The target is a DUF4258 domain-containing protein from Bacillaceae.

Target sequence: MKGKKKEIIKQIQKVLLNKDGIIRVGKHTKDHFIDRGYVRGDIVRCILSGQLNEVQIGWNFRLEKYTPKFVIEGKDLDDNPMVVVLSQDMENIYSVVTIMPPHDRSRFKNCI

Starting nanobody, numbered sequentially along the chain: EVQLVESGGGLVQAGGSLRLSCVASGIISSDSLLAWYRQPPGNERDWVATIFTDIIMYADSVKGRFTVSRDNAKNTLYLQMNSLEPEDTATYYCWDKFKDIWGQGTLVTVSS

The two are predicted to dock like this:
Amino acid sequence: MKGKKKEIIKQIQKVLLNKDGIIRVGKHTKDHFIDRGYVRGDIVRCILSGQLNEVQIGWNFRLEKYTPKFVIEGKDLDDNPMVVVLSQDMENIYSVVTIMPPHDRSRFKNCI
Amino acid sequence: EVQLVESGGGLVQAGGSLRLSCVASGIISSDSLLAWYRQPPGNERDWVATIFTDIIMYADSVKGRFTVSRDNAKNTLYLQMNSLEPEDTATYYCWDKFKDIWGQGTLVTVSS
């Protein structure tokens, strides 16, 4: 389990660093994280500094099927703890599903 | 509009050192995702290194030999290349991922 998580986070980071890689932020997700004071750089720093906390299975409205959701715990631009949840749309494309602070452990139980 | 200009390329003997510079004409902040790429003759561009905030990542082929640094006061990204090998011969490019802006490149030739 731990070895697969480390491989998965490295693959996600490689996509972010690749010139052909895409991390999408949808309009509704963008409005959500602006309300919480997050910017794109917070997402990038969280992914590059982060570890894969868990993999969830959820409905992907874009692909109309169940897909893995990757819960990444890292740090924002101010070095504060942060969680980014990604779904994989294609080999080189991920979408941000949600963003949350990790100190609120009860939110994971409620949001799942 | 931001432009990126590389300099410092040239001919160097194997085992030698060279420092490349990438100067931006616009604002570069710590929030910029900046990378060095290189294109060996007749090949595709290969990732070399990335810097984002305090996070620096290197390709395995250059780790321990190349060092990236940034001088925000001069809007300049540096690539210090030590222990150069003939396979390091390439045109080196600076890239800003968020703006999707490439520099024009600087040629490094390493002779045996």

Every structure and binding effect described here is predicted by computation rather than measured.

What does K97R do to the starting design, the initial reference? In the binder's CDR3, Lys97 hydrogen-bonds to the backbone of target Leu16, Asn18 and Gly21, and rests against Leu16.

Result: The candidate is a better predicted binder and becomes the reference. Arg97 keeps those hydrogen bonds but loses the packing on Leu16. Its guanidinium group may suit the backbone carbonyls better, though the contacts alone do not explain the gain.

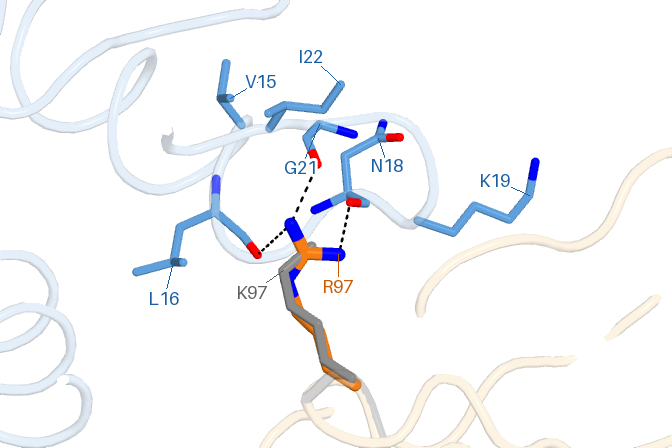
K97R (old side chain gray, new one orange) is shown near target Leu16, Asn18 and Gly21 (blue). Dashes in these pictures mark polar contacts in a single prediction; only those that persist from model to model count as bonds in the text.

How do F52L and F98L fare together? The binder's Phe52, in CDR2, lies against target Gly41, Val44, Arg45, Leu48 and Leu77, while Phe98, in CDR3, covers Arg40 and Val44.

Result: Binding is predicted to be much weaker. Leu52 no longer reaches Gly41 or Leu48, and Leu98 makes only a backbone hydrogen bond to Arg40. Binder Asp31 and Leu33 gain contact with Leu77 and Val44, respectively, but this apparently cannot replace two rings on the target's helix. Neither substitution can be blamed separately.

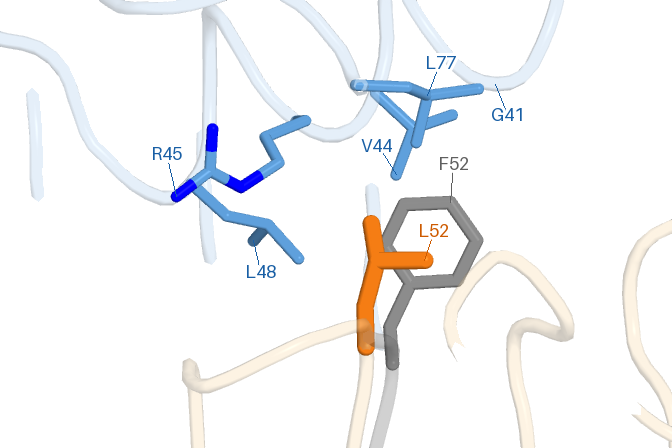
F52L is shown with target Gly41, Val44, Arg45, Leu48 and Leu77.

What follows from F98P, which puts proline where the binder's ring meets target Arg40 and Val44?

Result: By the model, this candidate is far less likely to bind, and it has no reliable bound position. Proline removes the aromatic surface and restricts the CDR3 backbone, and either could matter.

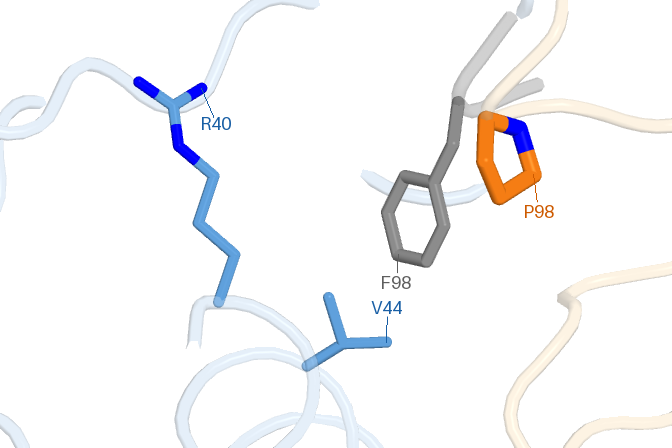
F98P is shown with target Arg40 and Val44.

The binder's Ile55, in CDR2, sits against Arg45, Leu48 and Ser49 on the target's helix. What is the effect of I55S?

Result: It makes a much poorer predicted binder, which the model cannot place with confidence. Small, polar serine probably leaves the hydrophobic surface around Leu48 uncovered.

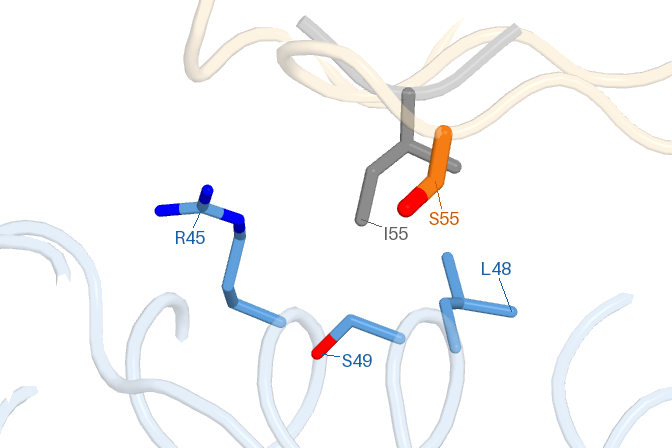
I55S is shown with target Arg45, Leu48 and Ser49.

Also in the binder's CDR2, Asp54 forms a salt bridge with target Arg45. How does D54Y compare?

Result: The candidate is predicted to bind far more weakly, and its placement is uncertain. Tyrosine is neutral, so the likely cost is the lost charge pairing.

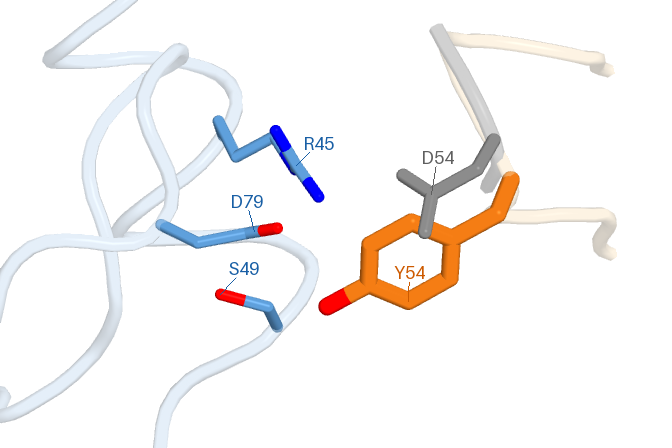
D54Y is shown with target Arg45, Ser49 and Asp79.

What happens when F52Y is combined with D54F? Binder Phe52 nestles among target Gly41, Val44, Arg45, Leu48 and Leu77, and Asp54 pairs with Arg45.

Result: Binding becomes much less likely, by the model, and no dependable complex emerges. Removing the salt bridge could be enough to explain this, so the effect of the added hydroxyl at position 52 remains unknown.

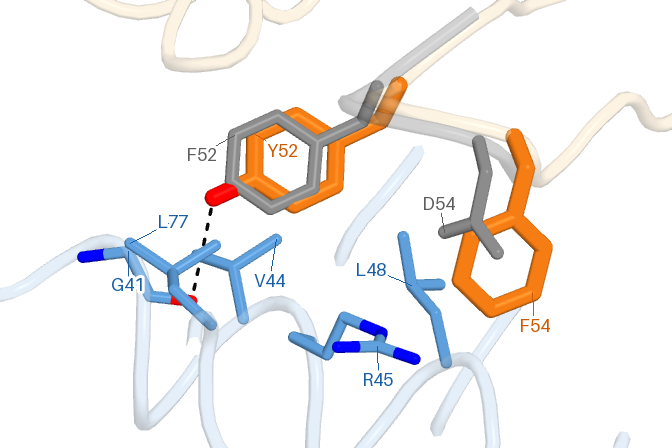
F52Y and D54F are shown with target Gly41, Val44, Arg45, Leu48 and Leu77.

How does F98H fare, exchanging the binder's ring on target Arg40 and Val44 for an imidazole?

Result: This is a poorer predicted binder. His98 lies against Arg40 and hydrogen-bonds to it, but loses Val44. The new polar contact seems not to repay the loss of hydrophobic coverage.

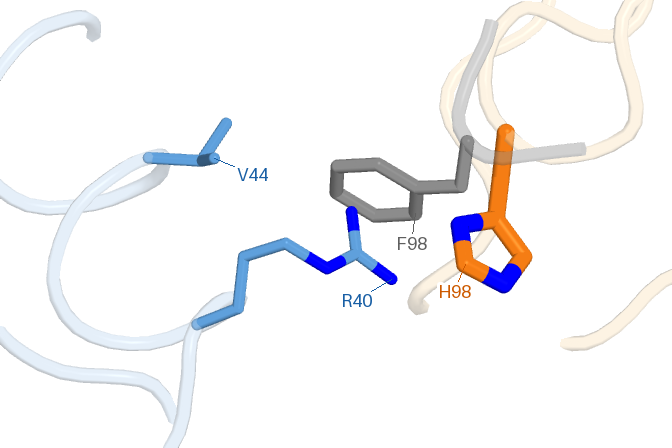
F98H is shown with target Arg40 and Val44.

What does I55A do where the binder's isoleucine touches target Arg45, Leu48 and Ser49?

Result: Predicted binding is far weaker, with no trustworthy arrangement of the two chains. Alanine is nonpolar yet fails like serine, which suggests that the position needs enough bulk to reach the helix.

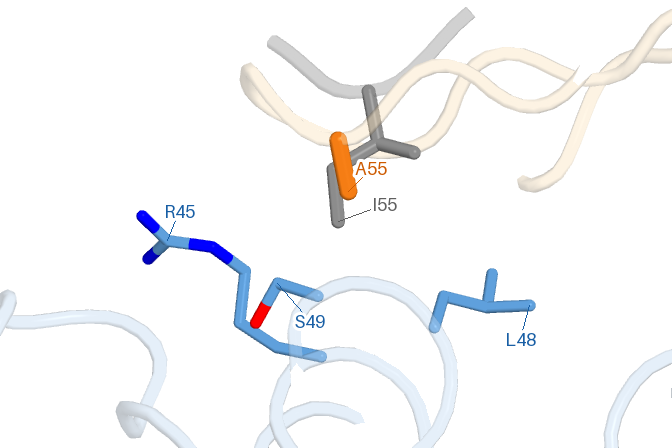
I55A is shown with target Arg45, Leu48 and Ser49.

The binder's Phe98 rests on target Arg40 and Val44. What comes of F98I, a branched aliphatic replacement?

Result: The model finds this candidate much less likely to bind. Ile98 makes no consistent contact with the target. Hydrophobicity alone appears insufficient, and the reach and flat face of phenylalanine probably count too.

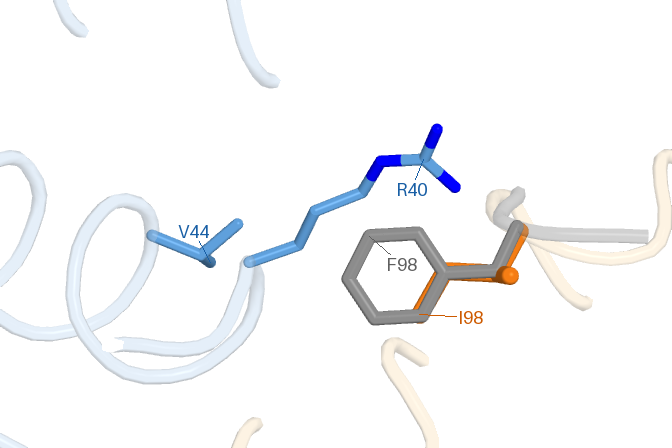
F98I is shown with target Arg40 and Val44.

In the binder's CDR2, Thr53 both touches and hydrogen-bonds to target Arg45. What is the outcome of T53I?

Result: The candidate is predicted to bind more weakly. Ile53 contacts target Leu77 instead of Arg45. It keeps threonine's branching but lacks the hydroxyl, so the hydrogen bond is probably worth more than the new packing.

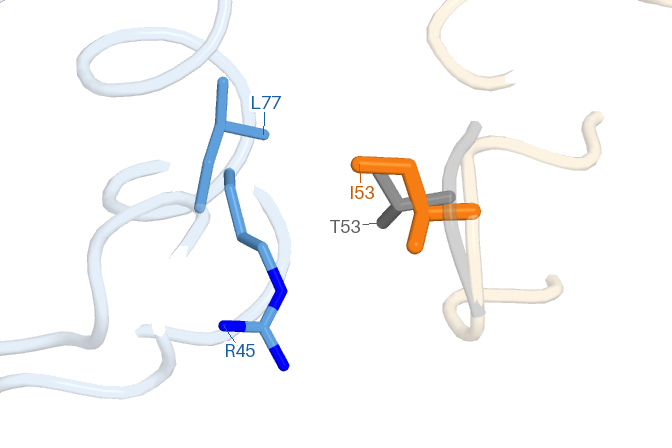
T53I is shown with target Arg45 and Leu77.

How does the pair T53W and I55Y perform? Binder Thr53 hydrogen-bonds to target Arg45, and Ile55 lies along Arg45, Leu48 and Ser49.

Result: The pair gives a far poorer predicted binder whose position on the target is unresolved. Two large rings may crowd the helix, and threonine's hydroxyl is gone, but the individual effects cannot be separated.

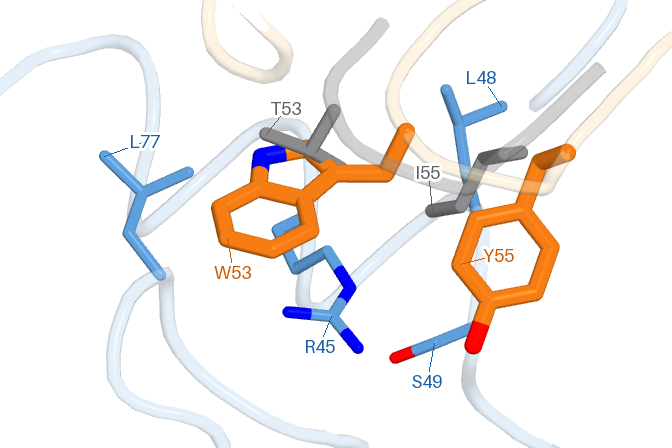
T53W and I55Y are shown with target Arg45, Leu48, Ser49 and Leu77.

What about L33F with I55L? In the binder's CDR1, Leu33 only grazes target Val44, while Ile55 contacts Arg45, Leu48 and Ser49.

Result: This candidate is predicted to bind more tightly and becomes the reference, carrying both substitutions forward with Arg97. Phe33 reaches target Leu16, Leu17 and Val44, and Leu55 keeps isoleucine's partners. Contact with Leu48 is gained by binder Met57 and lost by Phe52. Filling the hydrophobic space beside Leu17 is a plausible reason, though neither substitution is tested alone.

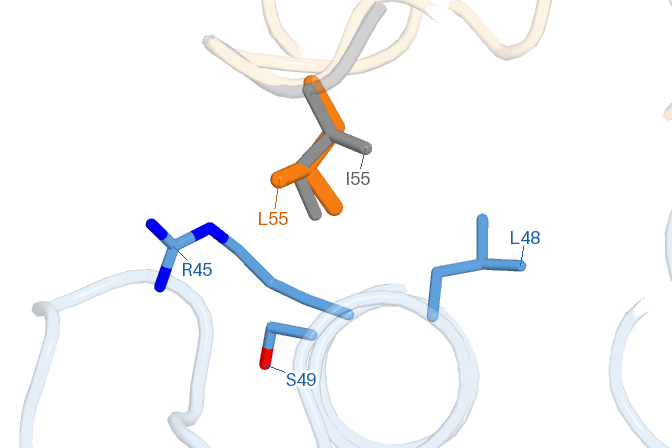
I55L is shown with target Arg45, Leu48 and Ser49.

What do D31L and F33A do in the binder's CDR1? Asp31 brushes target Leu77, and Phe33 lies against Leu16, Leu17 and Val44.

Result: The candidate is far less likely to bind, by the model. Leu31 settles on Leu77 and binder Phe52 regains Leu48, but Ala33 has no stable contact, and Arg97 loses its hydrogen bond to target Asn18. A gap left by the ring would fit this outcome, although D31L may contribute.

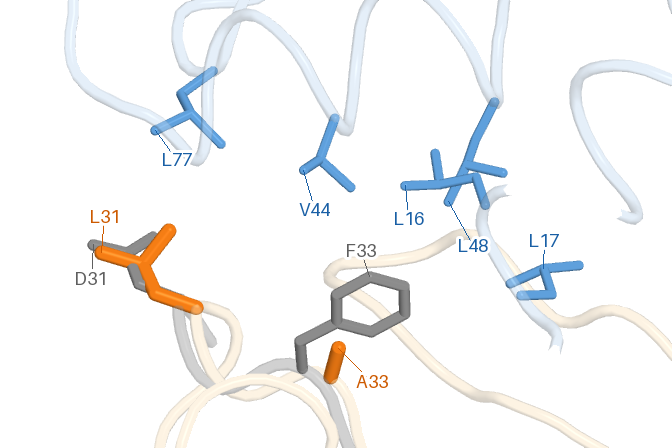
D31L and F33A are shown with target Leu16, Leu17, Val44, Leu48 and Leu77.

Binder Asp54 pairs with target Arg45, and Leu55 touches Arg45, Leu48 and Ser49. How do D54Y and L55V fare together?

Result: Much weaker binding is predicted, and the model settles on no convincing complex. The salt bridge is removed and valine has less reach than leucine, so both substitutions could play a part.

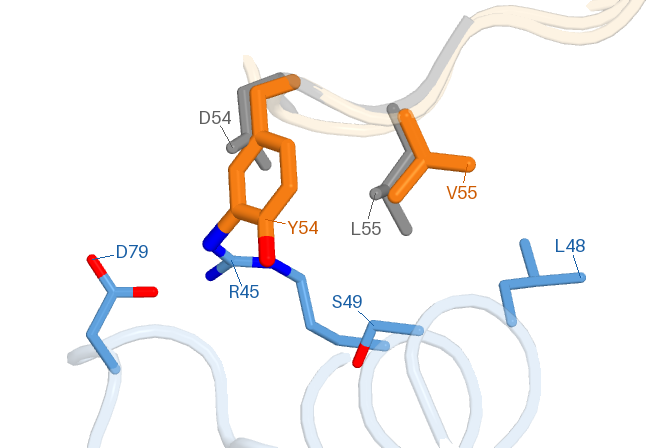
D54Y and L55V are shown with target Arg45, Leu48, Ser49 and Asp79.

In the reference, binder Phe52 contacts target Gly41, Val44, Arg45 and Leu77. What does F52E do?

Result: It yields a far poorer predicted binder with no reliable placement. Glutamate might in principle pair with Arg45, but it probably pays heavily for putting a charge on a largely nonpolar patch and giving up the ring.

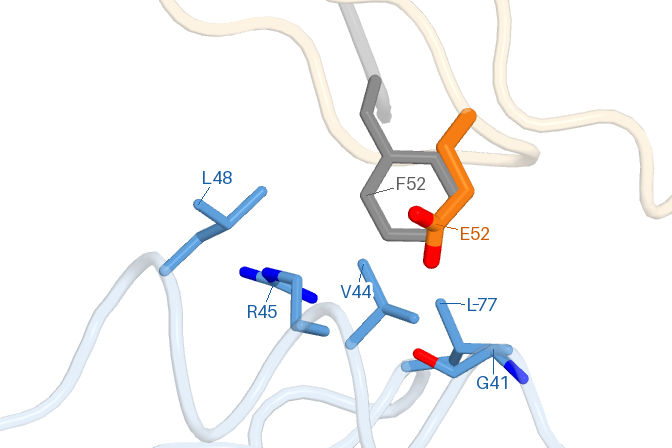
F52E is shown with target Gly41, Val44, Arg45, Leu48 and Leu77.

What is the effect of D54V, which puts a small hydrophobic residue in place of the binder's salt bridge to target Arg45?

Result: By the model, binding is much less likely. Val54 hardly reaches Arg45. Since a compact neutral residue also fails, missing charge is a likelier explanation here than excess size.

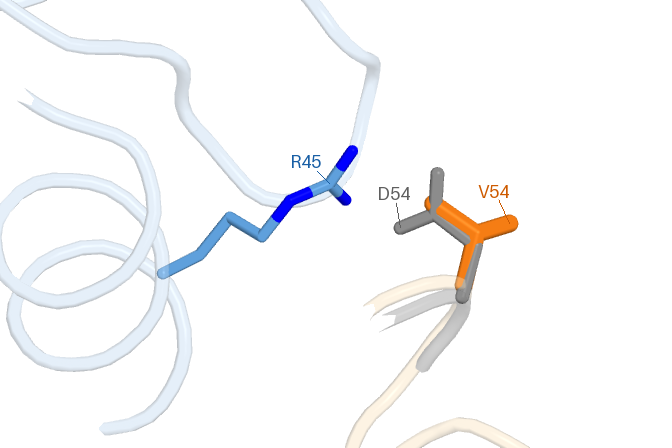
D54V is shown with target Arg45.

How does D54Y alone fare now that the reference carries Phe33 and Leu55? Binder Asp54 still forms its salt bridge with target Arg45.

Result: The candidate is again predicted to bind far more weakly. This time Tyr54 is seen lying against Arg45 and hydrogen-bonding to it, while binder Met57 loses target Leu48. Even a well-placed neutral partner seems unable to replace the carboxylate.

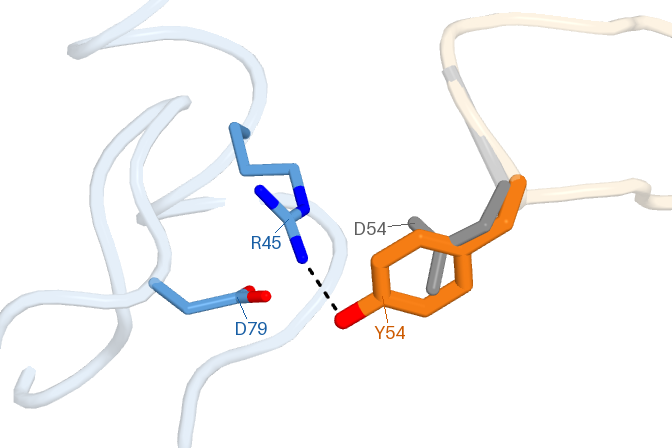
D54Y is shown with target Arg45 and Asp79.

The binder's Met57, in CDR2, spans target Leu17 and Leu48. What follows from M57F?

Result: The candidate is a better predicted binder and takes over as the reference. Phe57 touches the same two leucines, so no new partner explains the gain. A broader, more rigid side chain may cover them more fully than flexible methionine.

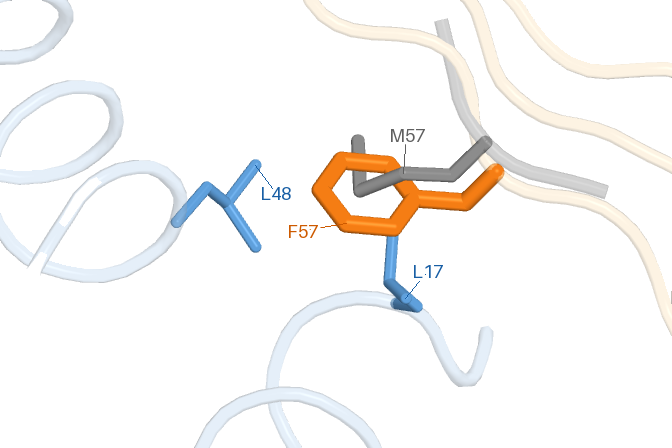
M57F is shown with target Leu17 and Leu48.

Binder Phe98 now lies against target Arg40, Gly41 and Val44. What does F98D do?

Result: Weaker binding is predicted. Asp98 forms no lasting contact, despite the nearby arginine. Binder Tyr37 and Arg97 lose hydrogen bonds to the backbone of target Leu17 and Asn18, respectively, and Phe52 loses Leu77. The ring may therefore help seat the wider interface, though the contacts do not explain why aspartate costs less than isoleucine did in an earlier reference.

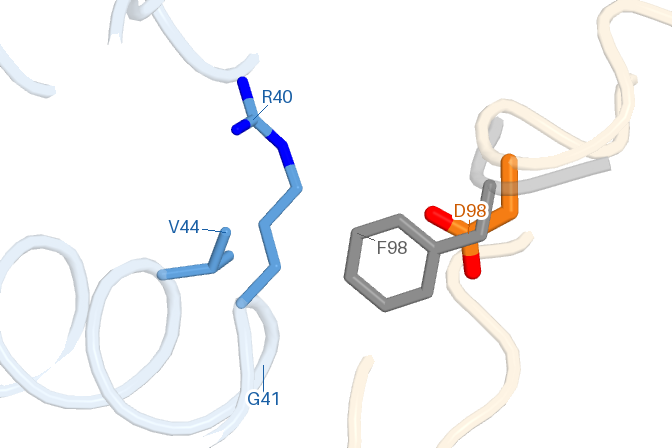
F98D is shown with target Arg40, Gly41 and Val44.

The best design overall carries L33F, I55L, M57F and K97R. It is a far better predicted binder than the starting nanobody, and its interface is modelled with confidence.

Final sequence: EVQLVESGGGLVQAGGSLRLSCVASGIISSDSFLAWYRQPPGNERDWVATIFTDLIFYADSVKGRFTVSRDNAKNTLYLQMNSLEPEDTATYYCWDRFKDIWGQGTLVTVSS

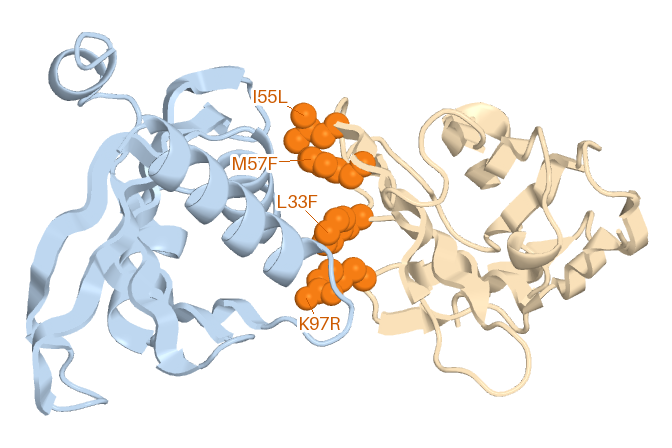
The final complex is shown with the target in pale blue, the binder in pale orange and the side chains that differ from the start as orange spheres.

The predictions favor broad hydrophobic coverage of target Leu17, Gly41, Val44 and Leu48. Phenylalanine is the preferred residue among those tried at binder positions 52, 57 and 98. Phe33, which finally touches Leu17, Val44 and Leu48, and a medium-sized aliphatic residue at 55 complete this surface, although Phe33 and Leu55 are supported only as a pair.

They also favor specific polar partners: Asp54 and Thr53 for target Arg45, and Arg97 for the backbone of Asn18 and Gly21. Binder Tyr37, Trp95 and Trp102 lie against target Lys19, and Trp47 and Thr50 against Leu17, but these positions are never varied, so their preferences are unknown.

The predictions argue against removing the charge at 54 or the hydroxyl at 53, shrinking residue 55, and exchanging the rings at 52 and 98 for the smaller or charged side chains tried, even with an arginine close by on the target.